Designing a nanobody against a catfish fatty-acid binding domain

An exposed sheet of strands sets a binder a mixed chemical problem: nonpolar side chains lie among serines and charged groups, which are costly to strip of water. The site here is such a surface, on a lipocalin/cytosolic fatty-acid binding domain-containing protein from catfish (Siluroidei).

Target sequence: MEKFIGVWKLVNAENFDEYMKAFGISDEWRNIGHVLKPKMIISQDDDTVVFDVESLVANQKISFKLGEEFQSKTMDGKDCKVTVSLDGDSLIEVSKWDDSESCNVYMIKDGQLIKSMSYEDIVAVRTFEKV

Starting nanobody: QVQLVESGGGLVQPGGRLRLSCAASGFTHPIHKMQWYRQSPGTERELVAAIRIYLSRTDYGDSVKGRFTISRDNAKTTVYLEMNSLKPEDTATYYCSAVYSGKNYWGRGTQVTVSS

Computed backbone of the complex, before any changes:
């Protein structure tokens, strides 16, 4: 967990437009998403992990314990159940709703935080640098 | 360079077993889905098996269900295809595929021949 803690600023995105389209995000909101550079603040207090994300559609702050399922919302606002686990050097975030699922894999590479996001065979990669 | 390398093909008698491996290298981001396809001369490639690497979810073509099993290693860089109860109609070139950065990547293939 320690290597993920910090303030991270978005510096690159690959295939993120197609990922947002798969969630039904409108053209207007996708265009806004491409020009802003959100921050991801990752912290931990005891066994509680906090992801504080300043995003284009909403500022989101989620608190969770590794391996324990919690309630959250998808990008398009659907209710989902999320589990975040540590698997070796990676964080694995699995979200489930109805008959659907998505997976985000977080890793540190060359001092950058890589968030690889998968939904319906669409894969997007967002890269963050530590502030 | 991104590379998928298949191995484990060969000649086997009907009813036999083989284990194929596909090693992935040069990928700088996680691979979420890997697949096995096969192709016989004069036919189109057909899906044999797929695995969603981080979800441990598998799918199989109808002709191989119950006989073939796809799996991956703990490092998530190698996938396997365990082929049991092999039949002459399983004879084909078997290709590994990965979905990566919005594109499909392919290995060179490994030949499996099932003959008495």
């Amino acid at each position: 967990m320690e290597k993920f803690i910090g303030v991270w600023k978005l510096v690159n995105a690959e295939n993120f437009d197609e990922y947002m389209k798969a969630f039904g995000i409108s053209d207007e909101w996708r265009n806004i998403g491409h020009v802003l550079k959100p921050k991801m603040i990752i912290s931990q207090d005891d066994d509680t992990v906090v992801f504080d994300v300043e995003s284009l559609v909403a500022n989101q702050k989620i608190s969770f314990k590794l391996g324990e399922e919690f309630q959250s919302k998808t990008m398009d606002g659907k209710d989902c159940k999320v589990t975040v686990s540590l698997d070796g050097d990676s964080l694995i975030e699995v979200s489930k709703w109805d008959d659907s699922e998505s997976c985000n894999v977080y890793m540190i590479k060359d001092g950058q935080l890589i968030k690889s996001m998968s939904y319906e065979d669409i894969v997007a990669v967002r890269t963050f640098e530590k502030v | 360079q991104v590379q998928l390398v298949e191995s484990g093909g060969g000649l086997v008698q009907p009813g036999g077993r083989l284990r194929l491996s596909c090693a992935a290298s040069g990928f700088t981001h996680p691979i979420h889905k890997m697949q096995w396809y096969r192709q016989s001369p004069g036919t189109e490639r057909e899906l044999v098996a797929a695995i969603r690497i981080y979800l441990s979810r598998t799918d199989y073509g109808d002709s191989v269900k119950g006989r073939f099993t796809i799996s991956r290693d703990n490092a998530k860089t190698t996938v396997y295809l365990e082929m049991n109860s092999l039949k002459p109609e399983d004879t084909a070139t078997y290709y590994c595929s990965a979905v990566y950065s919005g594109k499909n990547y392919w290995g060179r293939g490994t030949q499996v021949t099932v003959s008495s």

All structures and binding outcomes here are computed, and none is measured. Numbering runs sequentially along each chain rather than by an antibody scheme. Each candidate makes swaps in the reference, the best nanobody so far, whose binding loops are CDR1, CDR2 and CDR3.

What follows from His29 to Leu, Arg52 to Lys and Val99 to Leu, one swap in each loop? Predicted affinity increases, and this becomes the reference. Leu99 rests against target Asp121, which valine only grazes. However, Leu29 sits more loosely on target Val125 than histidine does, and Lys52 gives up arginine's salt bridge to target Asp121. The longer reach at 99 may outweigh those losses, but no swap is isolated.

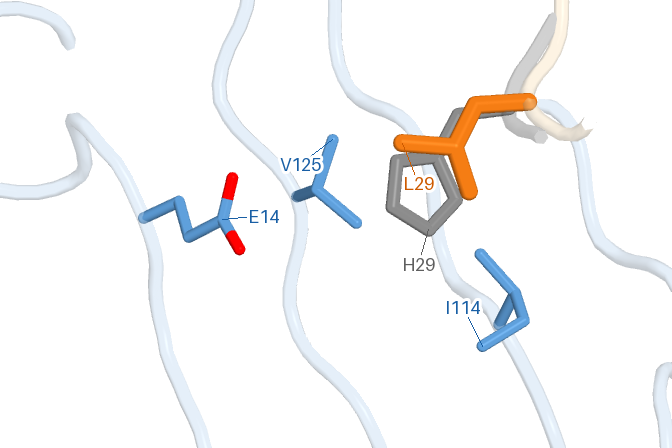
His29 to Leu, with the old side chain gray, the new one orange, and target Glu14, Ile114 and Val125 blue. Dashes in these pictures mark polar contacts in a single prediction; the discussion ignores those that don't recur across predictions.

How do Leu29 to Trp, Pro30 to Glu, Tyr54 to Glu and Leu99 to Lys fare together? The candidate underperforms badly in silico, with no reliable placement on the target. In the reference, Pro30 and Tyr54 cover a largely nonpolar patch including target Ile92, Val105 and Met107. Burying carboxylates there is probably costly.

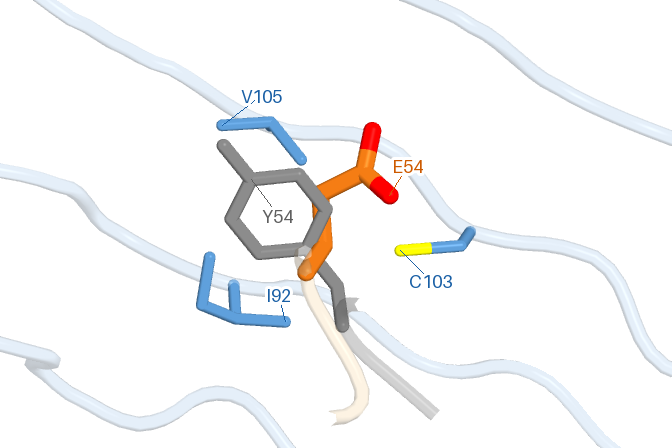
Tyr54 to Glu beside target Ile92, Cys103 and Val105.

What about Leu29 to Glu and His32 to Leu in CDR1, with Gly102 to Lys and Asn104 to Lys in CDR3? The predicted effect is strongly negative, and the binding geometry is uncertain. Leucine cannot reproduce the hydrogen bond from His32 to target Ser116, and Glu29 would bring charge near target Ile114 and Val125. The lysines replace residues lacking steady contacts.

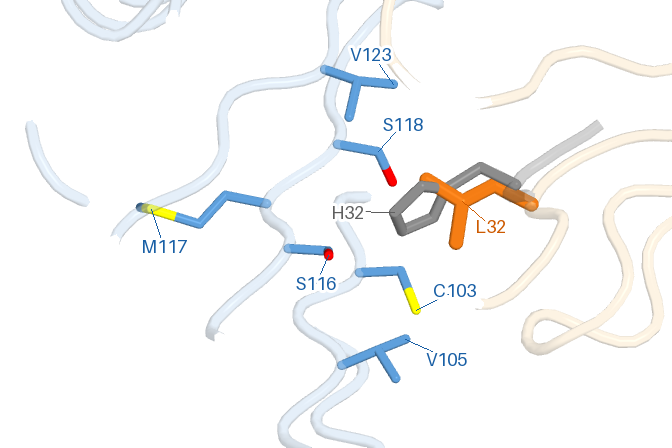
His32 to Leu near target Val105, Ser116, Ser118 and Val123.

How does Leu29 to Gln with His32 to Glu and Leu55 to Tyr compare? It is far inferior by the score, and no dependable complex emerges. Glu32 would put charge where histidine covers target Val105 and Val123, while tyrosine may crowd the space Leu55 fills beside target Val94.

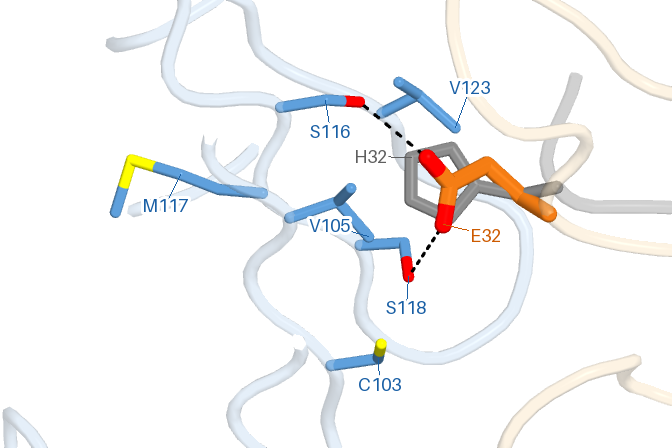
His32 to Glu among target Cys103, Val105, Ser116 and Val123.

What happens with Tyr54 to Asn and Leu99 to Ser? The modelled interaction gets much weaker, leaving the nanobody's position unresolved. Both swaps put small polar groups in place of larger side chains, presumably sacrificing the ring's cover of target Ile92, Cys103 and Val105 and leucine's contact with target Asp121.

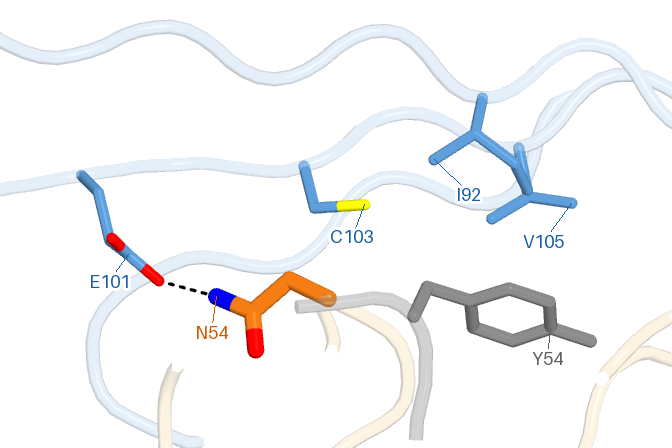
Tyr54 to Asn near target Ile92, Cys103 and Val105.

What is the effect of His32 to Phe in CDR1 and Leu55 to Ile in CDR2? The candidate outperforms the reference in silico and replaces it. Phe32 loses the hydrogen bond to target Ser116 but still lies against target Val105, Ser116, Ser118 and Val123, and adds Cys103. Ile55 keeps target Val94 and Glu101 while releasing Cys103. A nonpolar ring plausibly suits this valine-rich patch, though either swap could contribute.

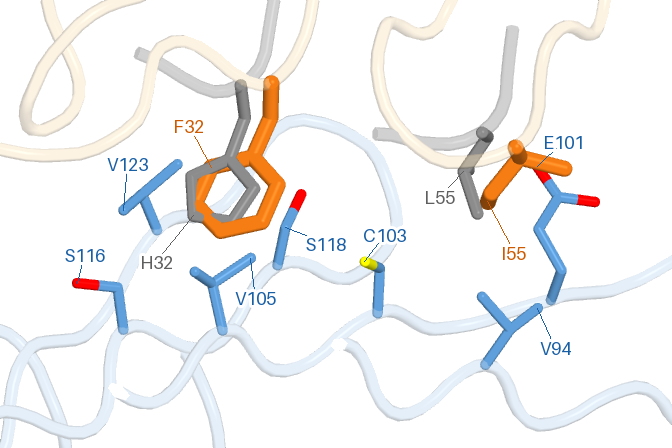
His32 to Phe and Leu55 to Ile with target Val94, Cys103, Val105 and Val123.

How do Phe32 to His, Tyr54 to Phe and Leu99 to Thr perform? Predicted affinity decreases. His32 regains its hydrogen bond to target Ser116 but loses Cys103, and Thr99 only skims target Asp121. Phe54 keeps tyrosine's partners. Reduced packing may outweigh the recovered bond.

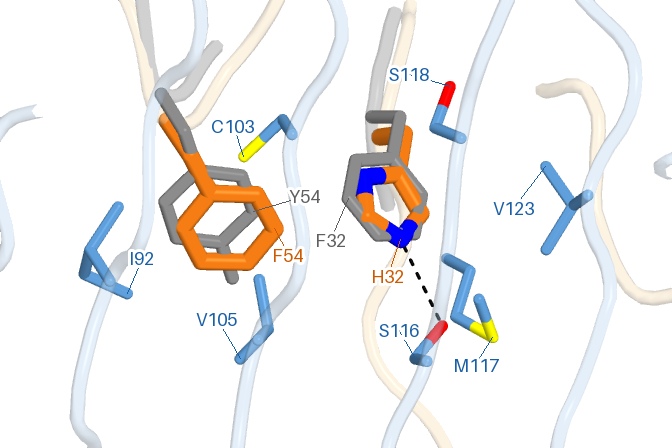
Phe32 to His and Tyr54 to Phe with target Ile92, Cys103, Val105 and Ser116.

What comes of Thr28 to Lys and Ile55 to Arg? Predicted affinity decreases sharply. Arg55 leaves target Val94 and Glu101 for a salt bridge with target Asp87, which the binder's framework Lys76 loses. Binder Tyr54 shifts from target Ile92 and Val105 to Val94 and Glu101, while Lys28 brushes the like-charged target Lys109. The new salt bridge appears to come at the price of a displaced interface.

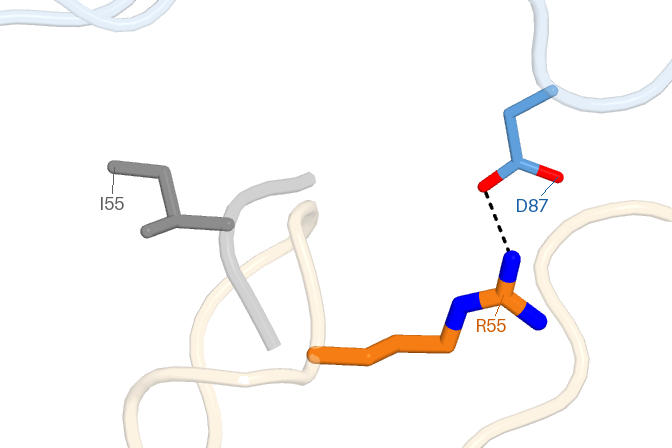
Ile55 to Arg near target Asp87, with the old binder laid onto the new pose.

Where do Leu29 to Gly, Phe32 to Trp, Arg57 to His and Leu99 to Val leave the design? It underperforms heavily in silico and cannot be placed with confidence. Tryptophan may be too bulky for phenylalanine's seat, and the mostly neutral histidine is unlikely to preserve Arg57's salt bridge to target Glu101. The other swaps remove nonpolar surface.

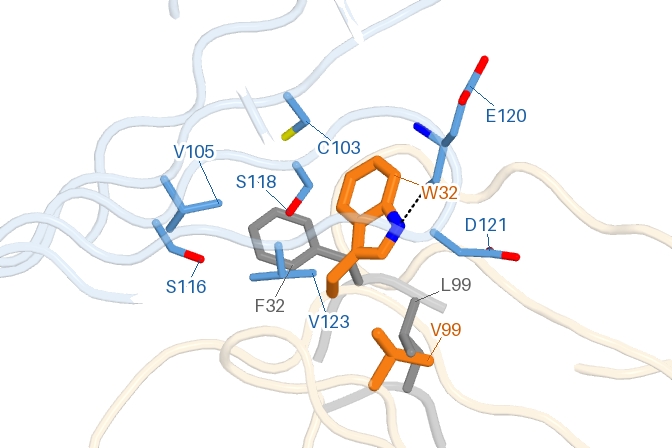
Phe32 to Trp and Leu99 to Val with target Val105, Asp121 and Val123.

What do Thr28 to Glu, Phe32 to Lys and Leu99 to Tyr produce? Their predicted effect is severely negative, with no trustworthy structure to inspect. A likely liability is lysine's charge where Phe32 covers target Val105 and Val123, although the other swaps may share responsibility.

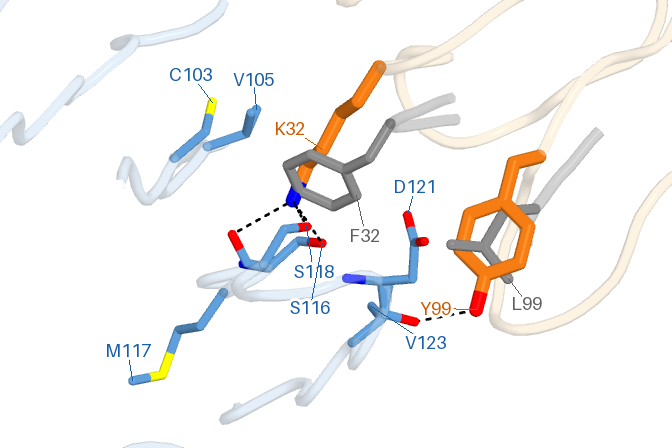
Phe32 to Lys and Leu99 to Tyr with target Val105, Asp121 and Val123.

How does Leu29 to Tyr with Gly102 to Arg turn out? The modelled interaction gets weaker. Tyr29 sits closer than leucine against target Ile114 and Val125 and hydrogen-bonds to target Glu14. Arg102 bonds to target Asn15, whereas glycine merely grazes target Val123. These added contacts do not explain the decline.

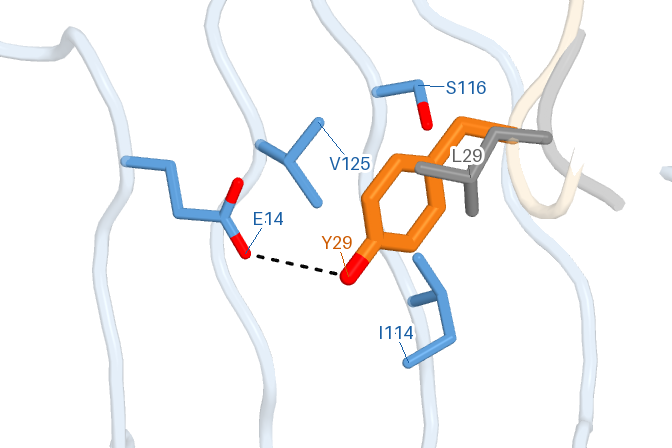
Leu29 to Tyr near target Glu14, Ile114 and Val125.

What results from Lys33 to Leu and Ile55 to Leu? The candidate is inferior by the score. Leu55 touches target Val94 and Glu101 as isoleucine does, but Leu33 cannot form lysine's salt bridge to target Asp121. That missing charge pair is the likelier cause.

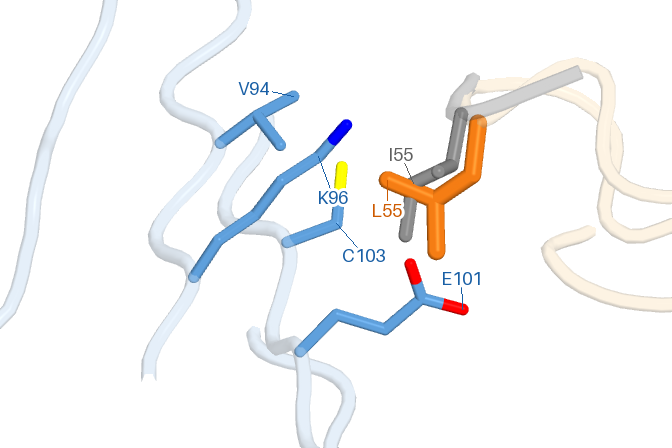
Ile55 to Leu beside target Val94, Lys96, Glu101 and Cys103.

What do Thr28 to Gln and Tyr100 to Ala do? Predicted affinity stays about the same, and the reference stands. Threonine lightly touches target Met107 and Lys109, whereas the longer glutamine lies against Lys109 and hydrogen-bonds to it. Neither residue at binder position 100 contacts the target steadily.

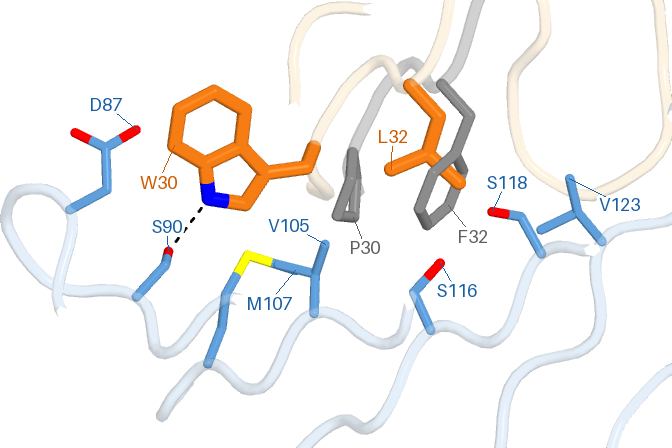
Phe32 to Leu and Pro30 to Trp with target Val105, Met107, Ser116 and Val123.

That last pair of swaps, Thr28 to Gln and Tyr100 to Ala, is tried just after another candidate: how do Pro30 to Trp and Phe32 to Leu fare? The modelled interaction gets far weaker, and no convincing arrangement is found. Tryptophan may not fit where compact Pro30 meets target Val105, Met107 and Ser116, and leucine lacks the flat face of Phe32.

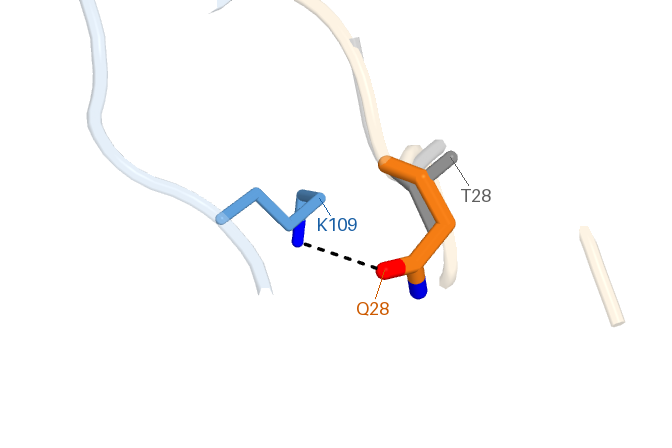
Thr28 to Gln beside target Lys109.

How do Thr28 to Gln, Ser56 to Gly, Tyr100 to Ala and Lys103 to Thr fare in combination? The predicted effect is positive, and all four enter the reference. Gln28 again engages target Lys109, now with a backbone hydrogen bond too. Binder Leu29 settles onto target Val125, and binder Phe32 reaches target Met117. Binder positions 56 and 103 have no steady contacts before or after, yet they distinguish this candidate from the neutral pair at 28 and 100, suggesting an indirect effect on loop shape.

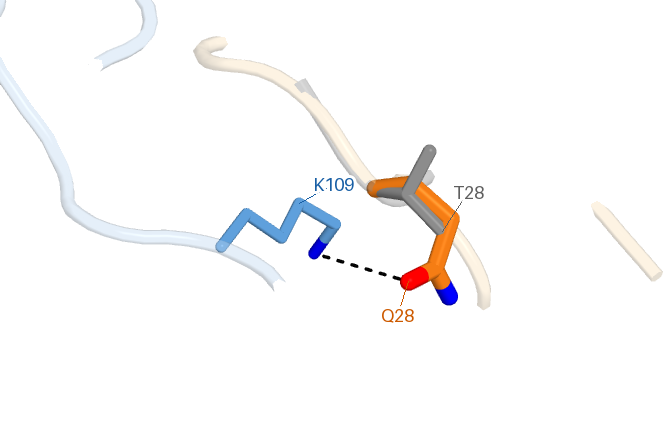
Thr28 to Gln beside target Lys109.

What follows from Lys52 to Val, Tyr54 to Phe and Leu99 to Asn? The candidate is far inferior by the score. In the reference, Lys52 now forms a salt bridge with target Glu101, which valine scarcely reaches. Asn99 loosens leucine's hold on target Asp121 and Val123, and binder Leu29, Phe32 and Ile55 also lose contacts. Phe54 retains tyrosine's partners, so the swaps at 52 and 99 seem the likelier causes.

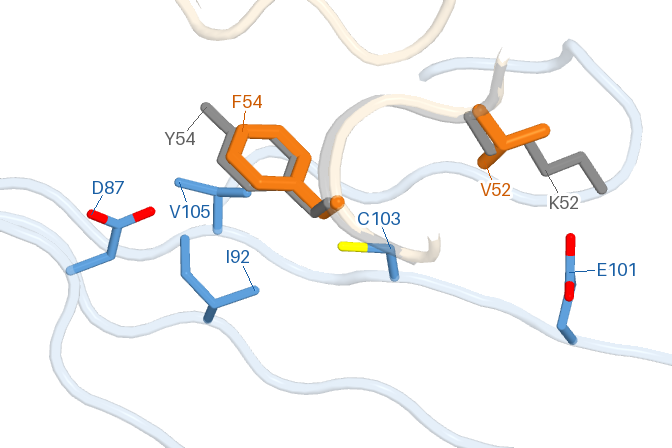
Tyr54 to Phe and Lys52 to Val with target Ile92, Glu101, Cys103 and Val105.

The best design carries Gln28, Leu29, Phe32, Lys52, Ile55, Gly56, Leu99, Ala100 and Thr103. It far outperforms the start in silico, and its interface is confidently predicted.

Final nanobody: QVQLVESGGGLVQPGGRLRLSCAASGFQLPIFKMQWYRQSPGTERELVAAIKIYIGRTDYGDSVKGRFTISRDNAKTTVYLEMNSLKPEDTATYYCSALASGTNYWGRGTQVTVSS

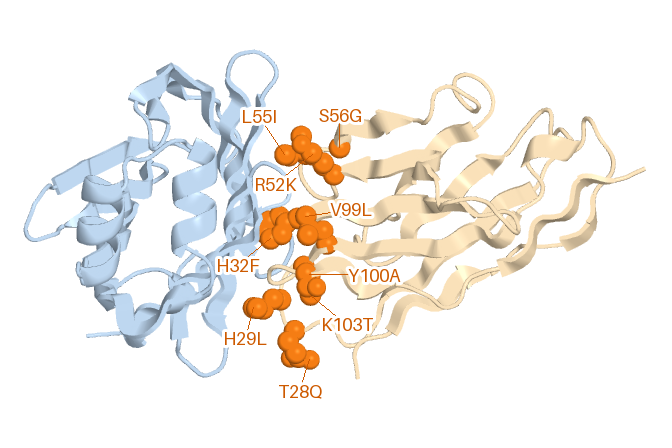
The final complex, with the target pale blue, the binder pale orange and side chains that differ from the start as orange spheres.

The predictions favor a nonpolar center on the binder: Phe32 over target Cys103, Val105 and Val123, compact Pro30 by target Met107, aromatic Tyr54 by target Ile92, and aliphatic Ile55 by target Val94. Leucines at 29 and 99 extend that cover, and Gln28 offers hydrogen bonds to target Lys109. Around the center, they favor positive side chains facing the target's acids: Lys33 with Asp121, Lys52 and Arg57 with Glu101, and Lys76 with Asp87.

Because swaps come in groups, these preferences remain inferences. The predictions argue against charge at binder positions 30, 32, 54 and 55, tryptophan in the center, small polar residues at 99, and removal of the surrounding salt bridges. Extra hydrogen bonds alone do not assure higher predicted affinity.